User: The target is an NlpC/P60 family protein from Bacillota.

Target sequence: MEKMTENMIHWAESKLGSTEYAGWCLSFIEDALEISNGIEIFGGDSAKESCEMYYDAIQTGVPERGAFVFYDCLCPSENGPVGWGHCGISLGDGRVIHAWDIVRIDDYLAIEKLTALTGDHPKYLGWVALERVLSQKPIM

Starting minibinder: QLSKAEEIREMLDEGKVKNVAEAKEFFREFLEENPDLSEEEKERVRKVYRLMKRYFQAIKRGKSPGIVRIILRALRRQ

Predicted starting complex, target first:
């Protein structure tokens, strides 16, 4: 578990400043876990759906290192604003690495100050330990 | 390599794989049935799965046809 966490975080940090994942926050954190560790998971089609899938294990407070961190947020779509949410990976010291306009690091509560193209702001929901994310059967 | 991409595109066109869950199961079985693949070949299969995941997530989220077409072109290159 600790090795998988560090693999994921090192991969995520290698993308700092990249625009590759703009608008694809869930794809970013899942790719970080999947590519760095040679596994495949499914955590839903959006950050909102992913949060719902892991809701039984959601916790509040400062996220532990490697946790998936979730926010409520209205995102732009062809059919108007949609609550696809937002998400990132906790660095364990209150910082979160996430794909907003670029892959960036922000304090987990400072993320609530960001403004989406809808005019909305992310609203912190909590975090899910990496162990819960991995409890689904990966492609093996 | 081209045959894998063509097979996947045909599966999408024929509706044989309709969502991420079905894609995940297909690729899990494919890797299990082909244990002799090199690590490089396995990684190409995993990349195809990741692209299919993005494709289904894009159409479910109502992404424009242009973004979907870009993802499909990337699938052909695997």
């Amino acid at each position: 578990m600790e090795k998988m966490t560090e693999n994921m975080i090192h991969w995520a940090e290698s993308k700092l400043g990249s625009t590759e994942y703009a608008g694809w926050c869930l794809s970013f954190i899942e790719d970080a876990l999947e590519i760095s560790n040679g596994i495949e998971i499914f955590g839903g089609d959006s950050a909102k759906e992913s949060c719902e899938m892991y809701y039984d294990a959601i916790q509040t407070g400062v996220p532990e290192r490697g946790a998936f961190v979730f926010y409520d947020c209205l995102c732009p779509s062809e059919n108007g604003p949609v609550g696809w949410g937002h998400c990132g990976i906790s660095l364990g010291d209150g910082r979160v690495i996430h794909a907003w306009d670029i892959v960036r690091i922000d304090d987990y509560l400072a993320i609530e100050k960001l403004t989406a193209l809808t005019g909305d702001h992310p609203k912190y929901l909590g975090w899910v330990a990496l162990e819960r994310v991995l409890s689904q059967k990966p492609i093996m | 390599q081209l045959s894998k991409a063509e097979e996947i595109r045909e599966m999408l066109d024929e509706g044989k794989v309709k969502n991420v869950a079905e894609a995940k199961e297909f690729f899990r079985e494919f890797l299990e049935e082909n244990p002799d693949l090199s690590e490089e070949e396995k990684e190409r299969v995993r990349k195809v799965y990741r692209l299919m995941k993005r494709y289904f997530q894009a159409i479910k989220r109502g992404k424009s046809p242009g973004i979907v077409r870009i993802i499909l072109r990337a699938l052909r290159r695997q």

Expert: All structures and binding effects here are computed predictions rather than measurements.

User: I'm thinking about K24E, F27I and R46K for the binder. Worth it?

Expert: Probably not; binding is predicted to fall. Two replacements sit in helix 2 and R46K in helix 3. Neither this variant nor the start docks reliably, so contacts cannot explain the loss. The start remains the current lead.

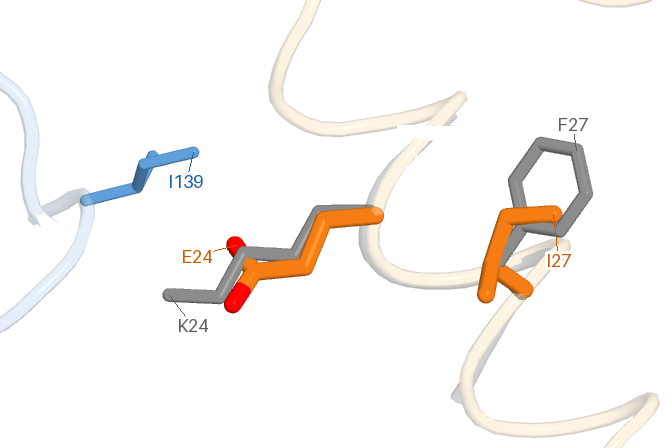
K24E and F27I near target Ile139, with the old binder overlaid on the new pose, old side chains gray, new ones orange and target residues blue. Only one of the repeated predictions is pictured each time, with dashes for its possible hydrogen bonds; the description keeps to bonds found in a majority of the models.

User: Rate R54L as positive, negative, or null for affinity.

Expert: Negative, by prediction. Leucine removes a positive charge from helix 3, but with no dependable binding position before or after, the cause is unclear.

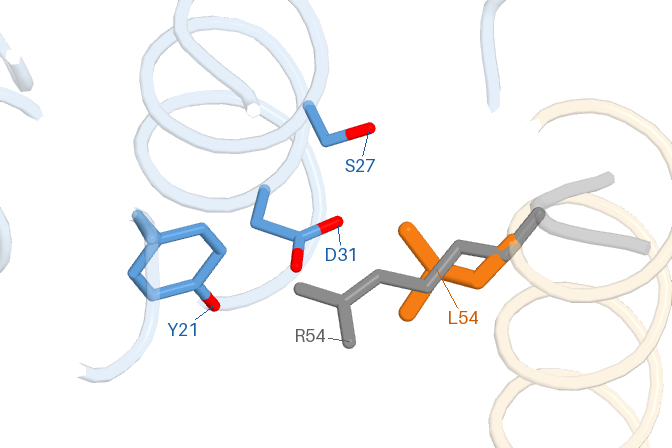
R54L with target Tyr21, Ser27 and Asp31.

User: Assume R28E and G66A are introduced. Is binding predicted to drop?

Expert: Yes, it is predicted to drop. The pair reverses a charge in helix 2 and adds a methyl group in helix 4. The binder's placement stays uncertain, and neither replacement can be blamed alone.

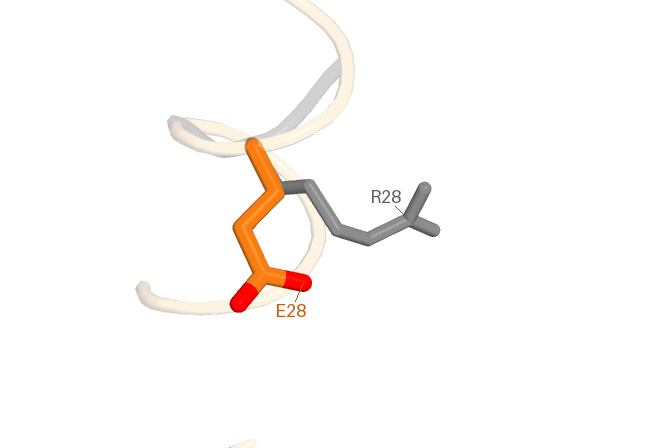
R28E, with the old binder overlaid on the new pose and no target residue near enough to draw.

User: Comment on whether R46S with Y49F favours or disfavours binding.

Expert: The pair disfavours predicted binding. In helix 3, a long cationic side chain becomes small and polar, and an aromatic ring loses its hydroxyl. There is no trustworthy interface to show why that hurts.

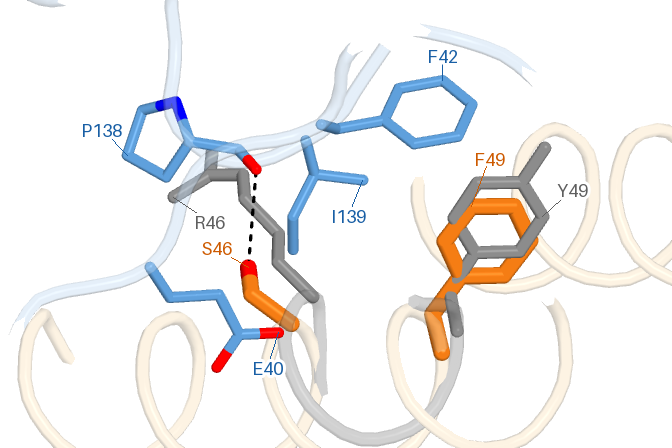
R46S and Y49F near target Glu40, Phe42 and Ile139, with the old binder overlaid on the new pose.

User: If we make K24R, do we lose affinity?

Expert: Yes, predicted affinity falls. This helix 2 position keeps its charge and gains bulk, but the docking is too uncertain to supply a reason.

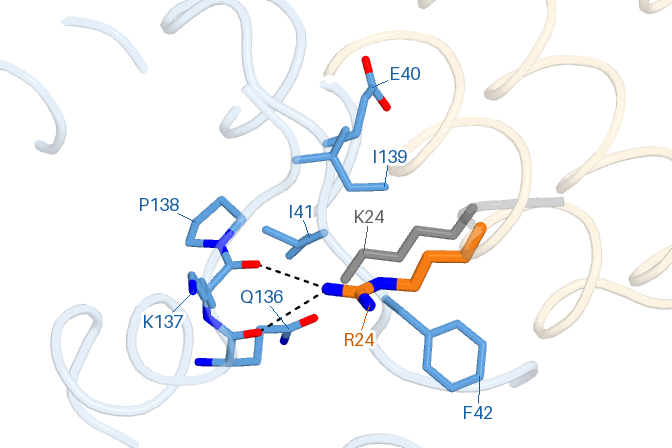
K24R with target residues including Glu40, Phe42 and Ile139.

User: True or false: R28Q, R46Q and K53G would cost the binder some binding.

Expert: False; predicted binding is about the same. Three positive charges leave helices 2 and 3, and the binder still has no settled position on the target. The start stays the current lead.

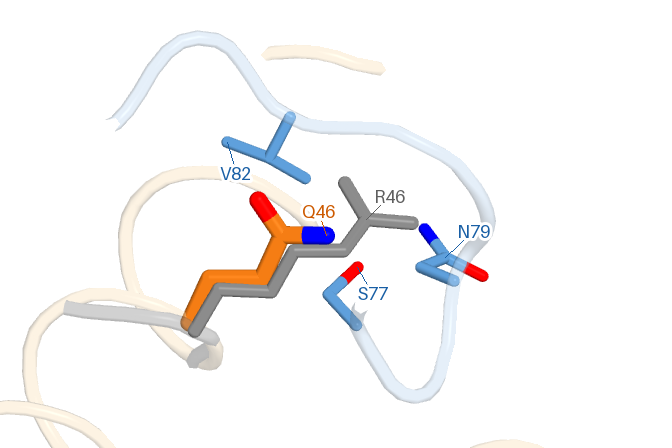
R46Q near target Ser77, Asn79 and Val82, with the old binder overlaid on the new pose.

User: How about K24A, Y49F and R61Q together? Worth it?

Expert: Probably, yes. A large gain in binding is predicted, and the binder now takes a defined position. Its Ala24, in helix 2, rests against target Ile139. In helix 3, Phe49 meets target Glu40, Ile139 and Met140. Binder Gln61 hydrogen-bonds to the target's Asp45 backbone and lies against Ser46 and Trp84, while its own backbone bonds to target Ser77 and Trp84.

Less polar side chains at 24 and 49 plausibly suit that partly hydrophobic surface, while glutamine's amide suits an exposed backbone. No single replacement can take the credit. This variant becomes the current lead.

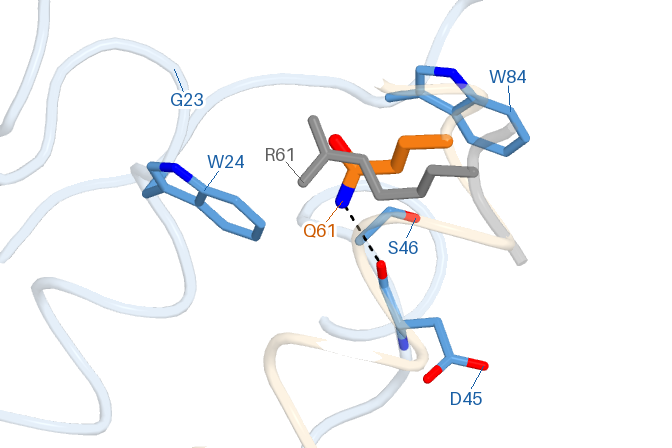
R61Q with target Trp24, Asp45, Ser46 and Trp84.

User: Is V20S positive, negative, or null for affinity?

Expert: Positive, the prediction says. In helix 2, Val20 lies against target Phe42. Serine keeps that contact and adds a hydrogen bond to target Asp45, which valine's side chain cannot make and which likely explains the gain. Binder Ala24 also moves from target Ile139 to Phe42, and binder Phe27 and Phe49 leave target Met140. V20S joins the current lead.

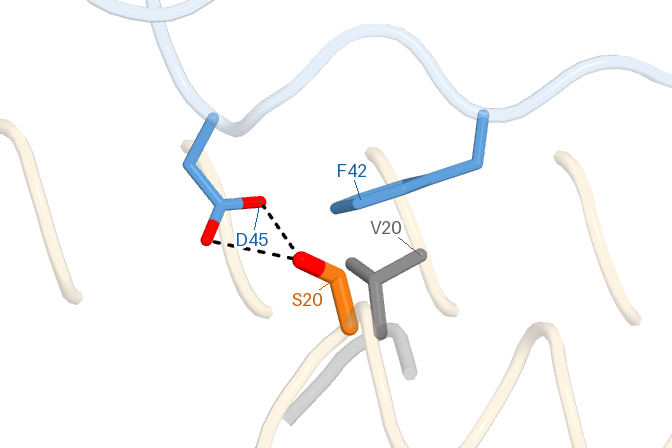
V20S with target Phe42 and Asp45.

User: Assume we introduce R54F and K63Y. Is binding predicted to drop?

Expert: Yes, a steep drop is predicted. In the current lead, Arg54 of helix 3 forms a salt bridge with target Asp31, and the binder's loop residue Lys63 hydrogen-bonds to the backbone of target Gly23. Both touch target Trp24. With the two aromatics, the binder no longer docks reliably. Losing the salt bridge is a plausible cause, though the replacements are not separated.

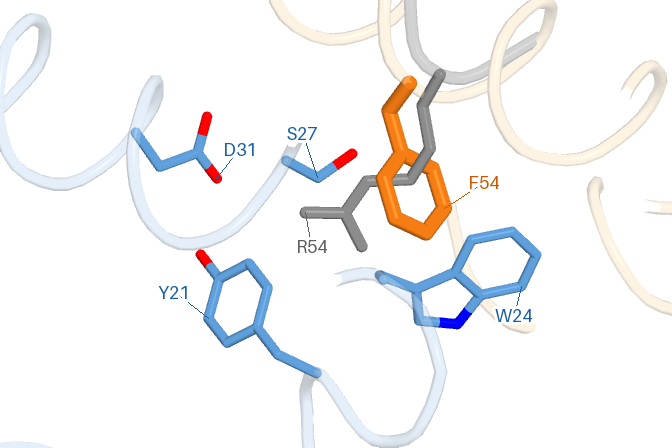
R54F with target Tyr21, Trp24, Ser27 and Asp31.

User: Does R50D with F56L favour or disfavour binding?

Expert: It strongly disfavours predicted binding. Both sit in helix 3. Binder Arg50 lies along target Glu34 and Ile35 and forms a salt bridge with Glu40. Aspartate instead puts a negative charge near target Asp31, Glu34 and Glu40, so repulsion is the likely problem. Binder Lys53 also loses its hydrogen bond to the backbone of target Ile41. Binder Phe56 only grazes target Asp45, and leucine makes no lasting contact, so F56L may matter less.

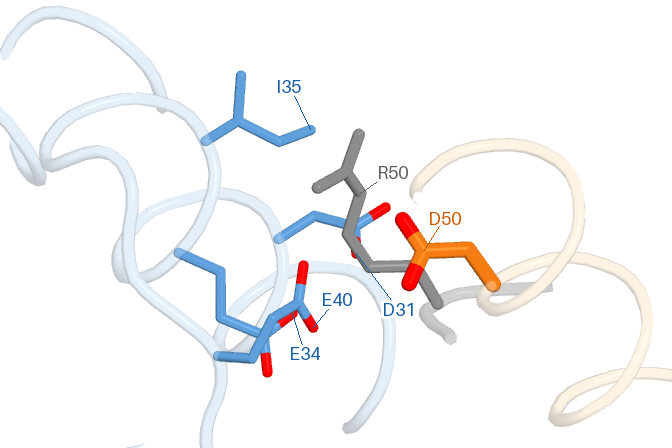
R50D with target Asp31, Glu34, Ile35 and Glu40.

User: If we make R28E alone, do we lose affinity?

Expert: Yes, predicted affinity falls sharply. Binder Arg28, in helix 2, sits near the like charge of target Lys137, so reversal might look attractive. But the arginine also hydrogen-bonds to that residue's backbone and rests against both it and target Ile139. Glutamate merely brushes target Phe42 and Lys137. In this lead, the arginine's contacts apparently outweigh the repulsion.

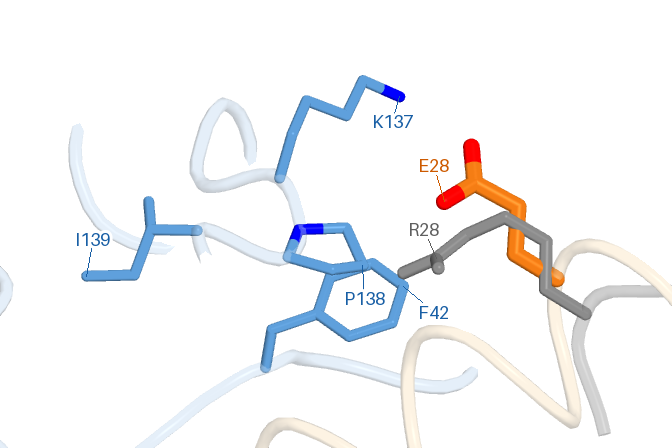
R28E with target Phe42, Lys137, Pro138 and Ile139.

User: True or false: I8Y, A21Q and F27Y would cost some binding.

Expert: False; binding is predicted to hold about level. Position 8, in helix 1, makes no persistent target contact with either residue. In helix 2, Gln21 firms up alanine's faint contact with target Phe42, and Tyr27 lies against target Glu40 and Ile139, where phenylalanine only skims Ile139. The added contact brings no evident benefit, and the current lead stands.

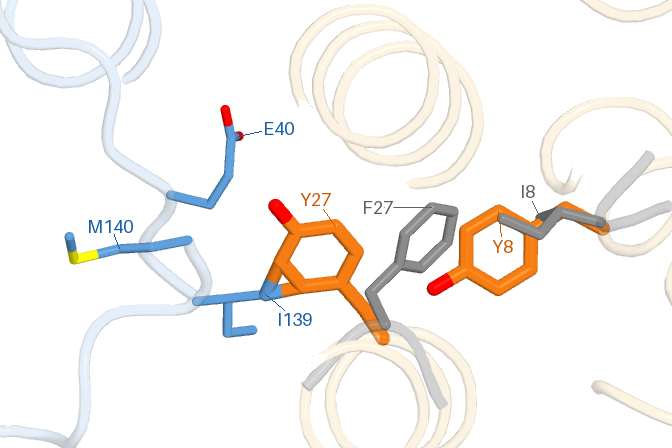
F27Y and I8Y, with target Glu40, Ile139 and Met140.

User: I'm considering A23L and K63F. Worth it?

Expert: Probably, yes. A gain in binding is predicted. In helix 2, Leu23 reaches target Phe42, where alanine has no stable contact. In the binder's loop, Phe63 gives up lysine's hydrogen bond to target Gly23 but stays against target Trp24. Binder Phe27 gains target Glu40 and Phe42, and binder Ser20 trades its Phe42 contact for a backbone hydrogen bond to target Asp45.

Better hydrophobic cover of the two target aromatics may explain the gain, though neither replacement is isolated. Both enter the current lead.

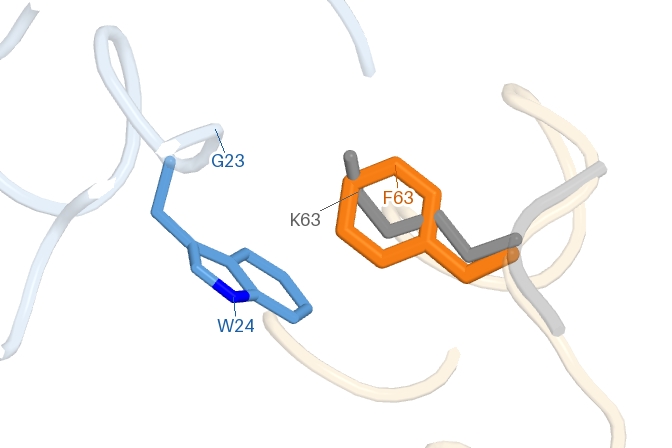
K63F with target Gly23 and Trp24.

User: Rate A21Q with R28E as positive, negative, or null.

Expert: Null is the expected effect. Binder Ala21 lightly touches target Phe42 and Gly43, whereas glutamine reaches target Met53. Binder position 28 contacts target Ile139 as either arginine or glutamate. Arg28 no longer bonds to target Lys137 in this lead, which may be why reversal is now tolerated, although Gln21 could be compensating. Neither is kept.

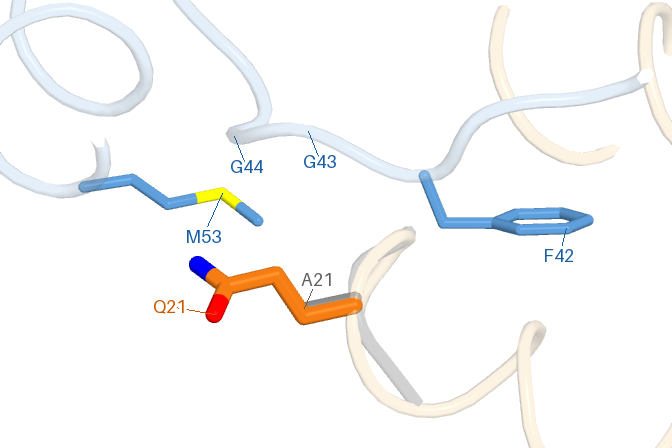
A21Q with target Phe42, Gly43, Gly44 and Met53.

User: Suppose L23A, K42E and Q61R go in. Is binding predicted to drop?

Expert: Yes, it is predicted to drop a long way. Alanine at binder position 23 loses target Phe42, as do binder Phe27 and Phe49. Binder Arg61 keeps target Trp84 but leaves Ser46, and bonds to the backbone of target Gly23 instead of Asp45. In helix 3, K42E removes only a marginal contact with target Met140. The two reversions look the likelier causes, but their shares are unknown.

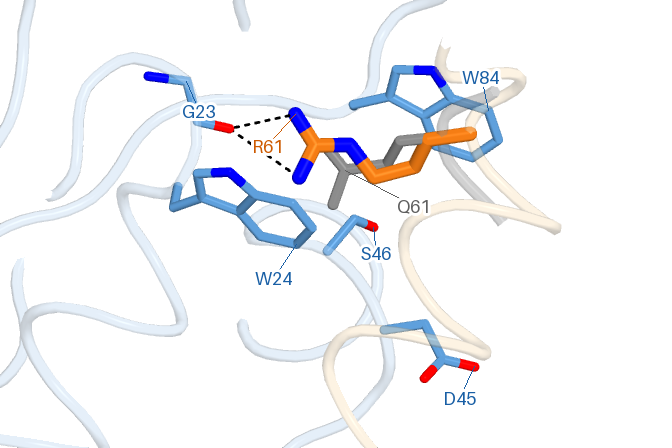
Q61R with target Gly23, Asp45, Ser46 and Trp84.

User: Comment on whether A21Q, F27Y and R28E together favour or disfavour binding.

Expert: They are predicted to do neither. Binder Gln21 again reaches target Met53. Binder Tyr27 keeps target Glu40 and Phe42, but both it and Glu28 lose target Ile139. Binder Lys53 swaps a salt bridge with target Glu30 for one with Glu40. These shifts seem to balance, and the current lead is unchanged.

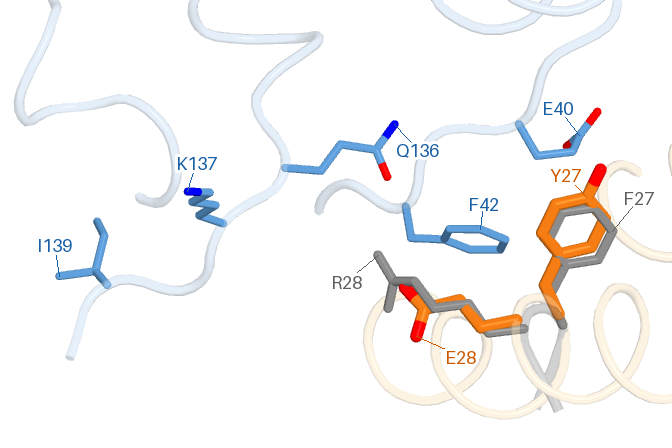
F27Y and R28E with target Glu40, Phe42, Lys137 and Ile139.

User: Which design comes out best overall?

Expert: The one carrying V20S, A23L, K24A, Y49F, R61Q and K63F. It is predicted to bind far better than the start, with a confidently modelled interface.

Final sequence: QLSKAEEIREMLDEGKVKNSAELAEFFREFLEENPDLSEEEKERVRKVFRLMKRYFQAIKQGFSPGIVRIILRALRRQ

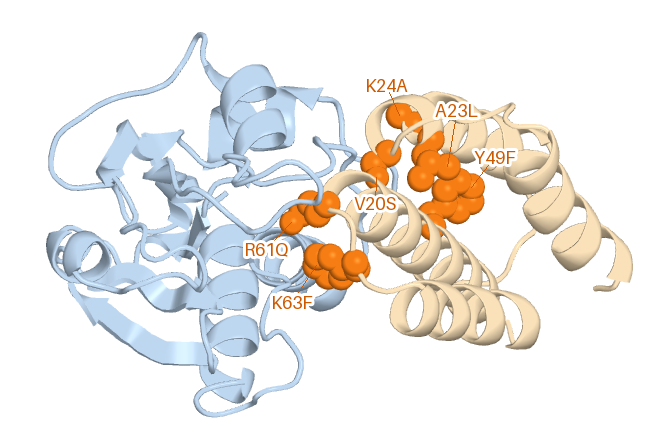
The final complex, with the target pale blue, the binder pale orange and side chains that differ from the start as orange spheres.

User: What does this target want from a binder?

Expert: The predictions favour hydrophobic cover for two target aromatics. Target Phe42 is met by binder Leu23, Ala24, Phe27 and Phe49, and target Trp24 by binder Phe63, Ile71 and Arg54.

They also favour long, positive side chains along helix 3, facing the target's acids. Binder Arg50 pairs with target Glu40, Lys53 with Glu30 and Glu34, Arg54 with Asp31, and Lys60 with Glu49. Around target Asp45, neutral hydrogen-bonding residues fare well: serine at binder position 20 and glutamine at 61. Of the retained replacements, only V20S shows its benefit alone.

The predictions argue against an acid at binder position 50, a hydrophobic residue at 54, and restoring Ala23 together with Arg61, though most of that evidence comes from combined replacements. Arginine is the safer choice at 28, particularly where it bonds to the target backbone. Variants with Gln21 or Tyr27 bring no expected gain, so covering the aromatics and matching the acids appear to count for more than simply adding contact.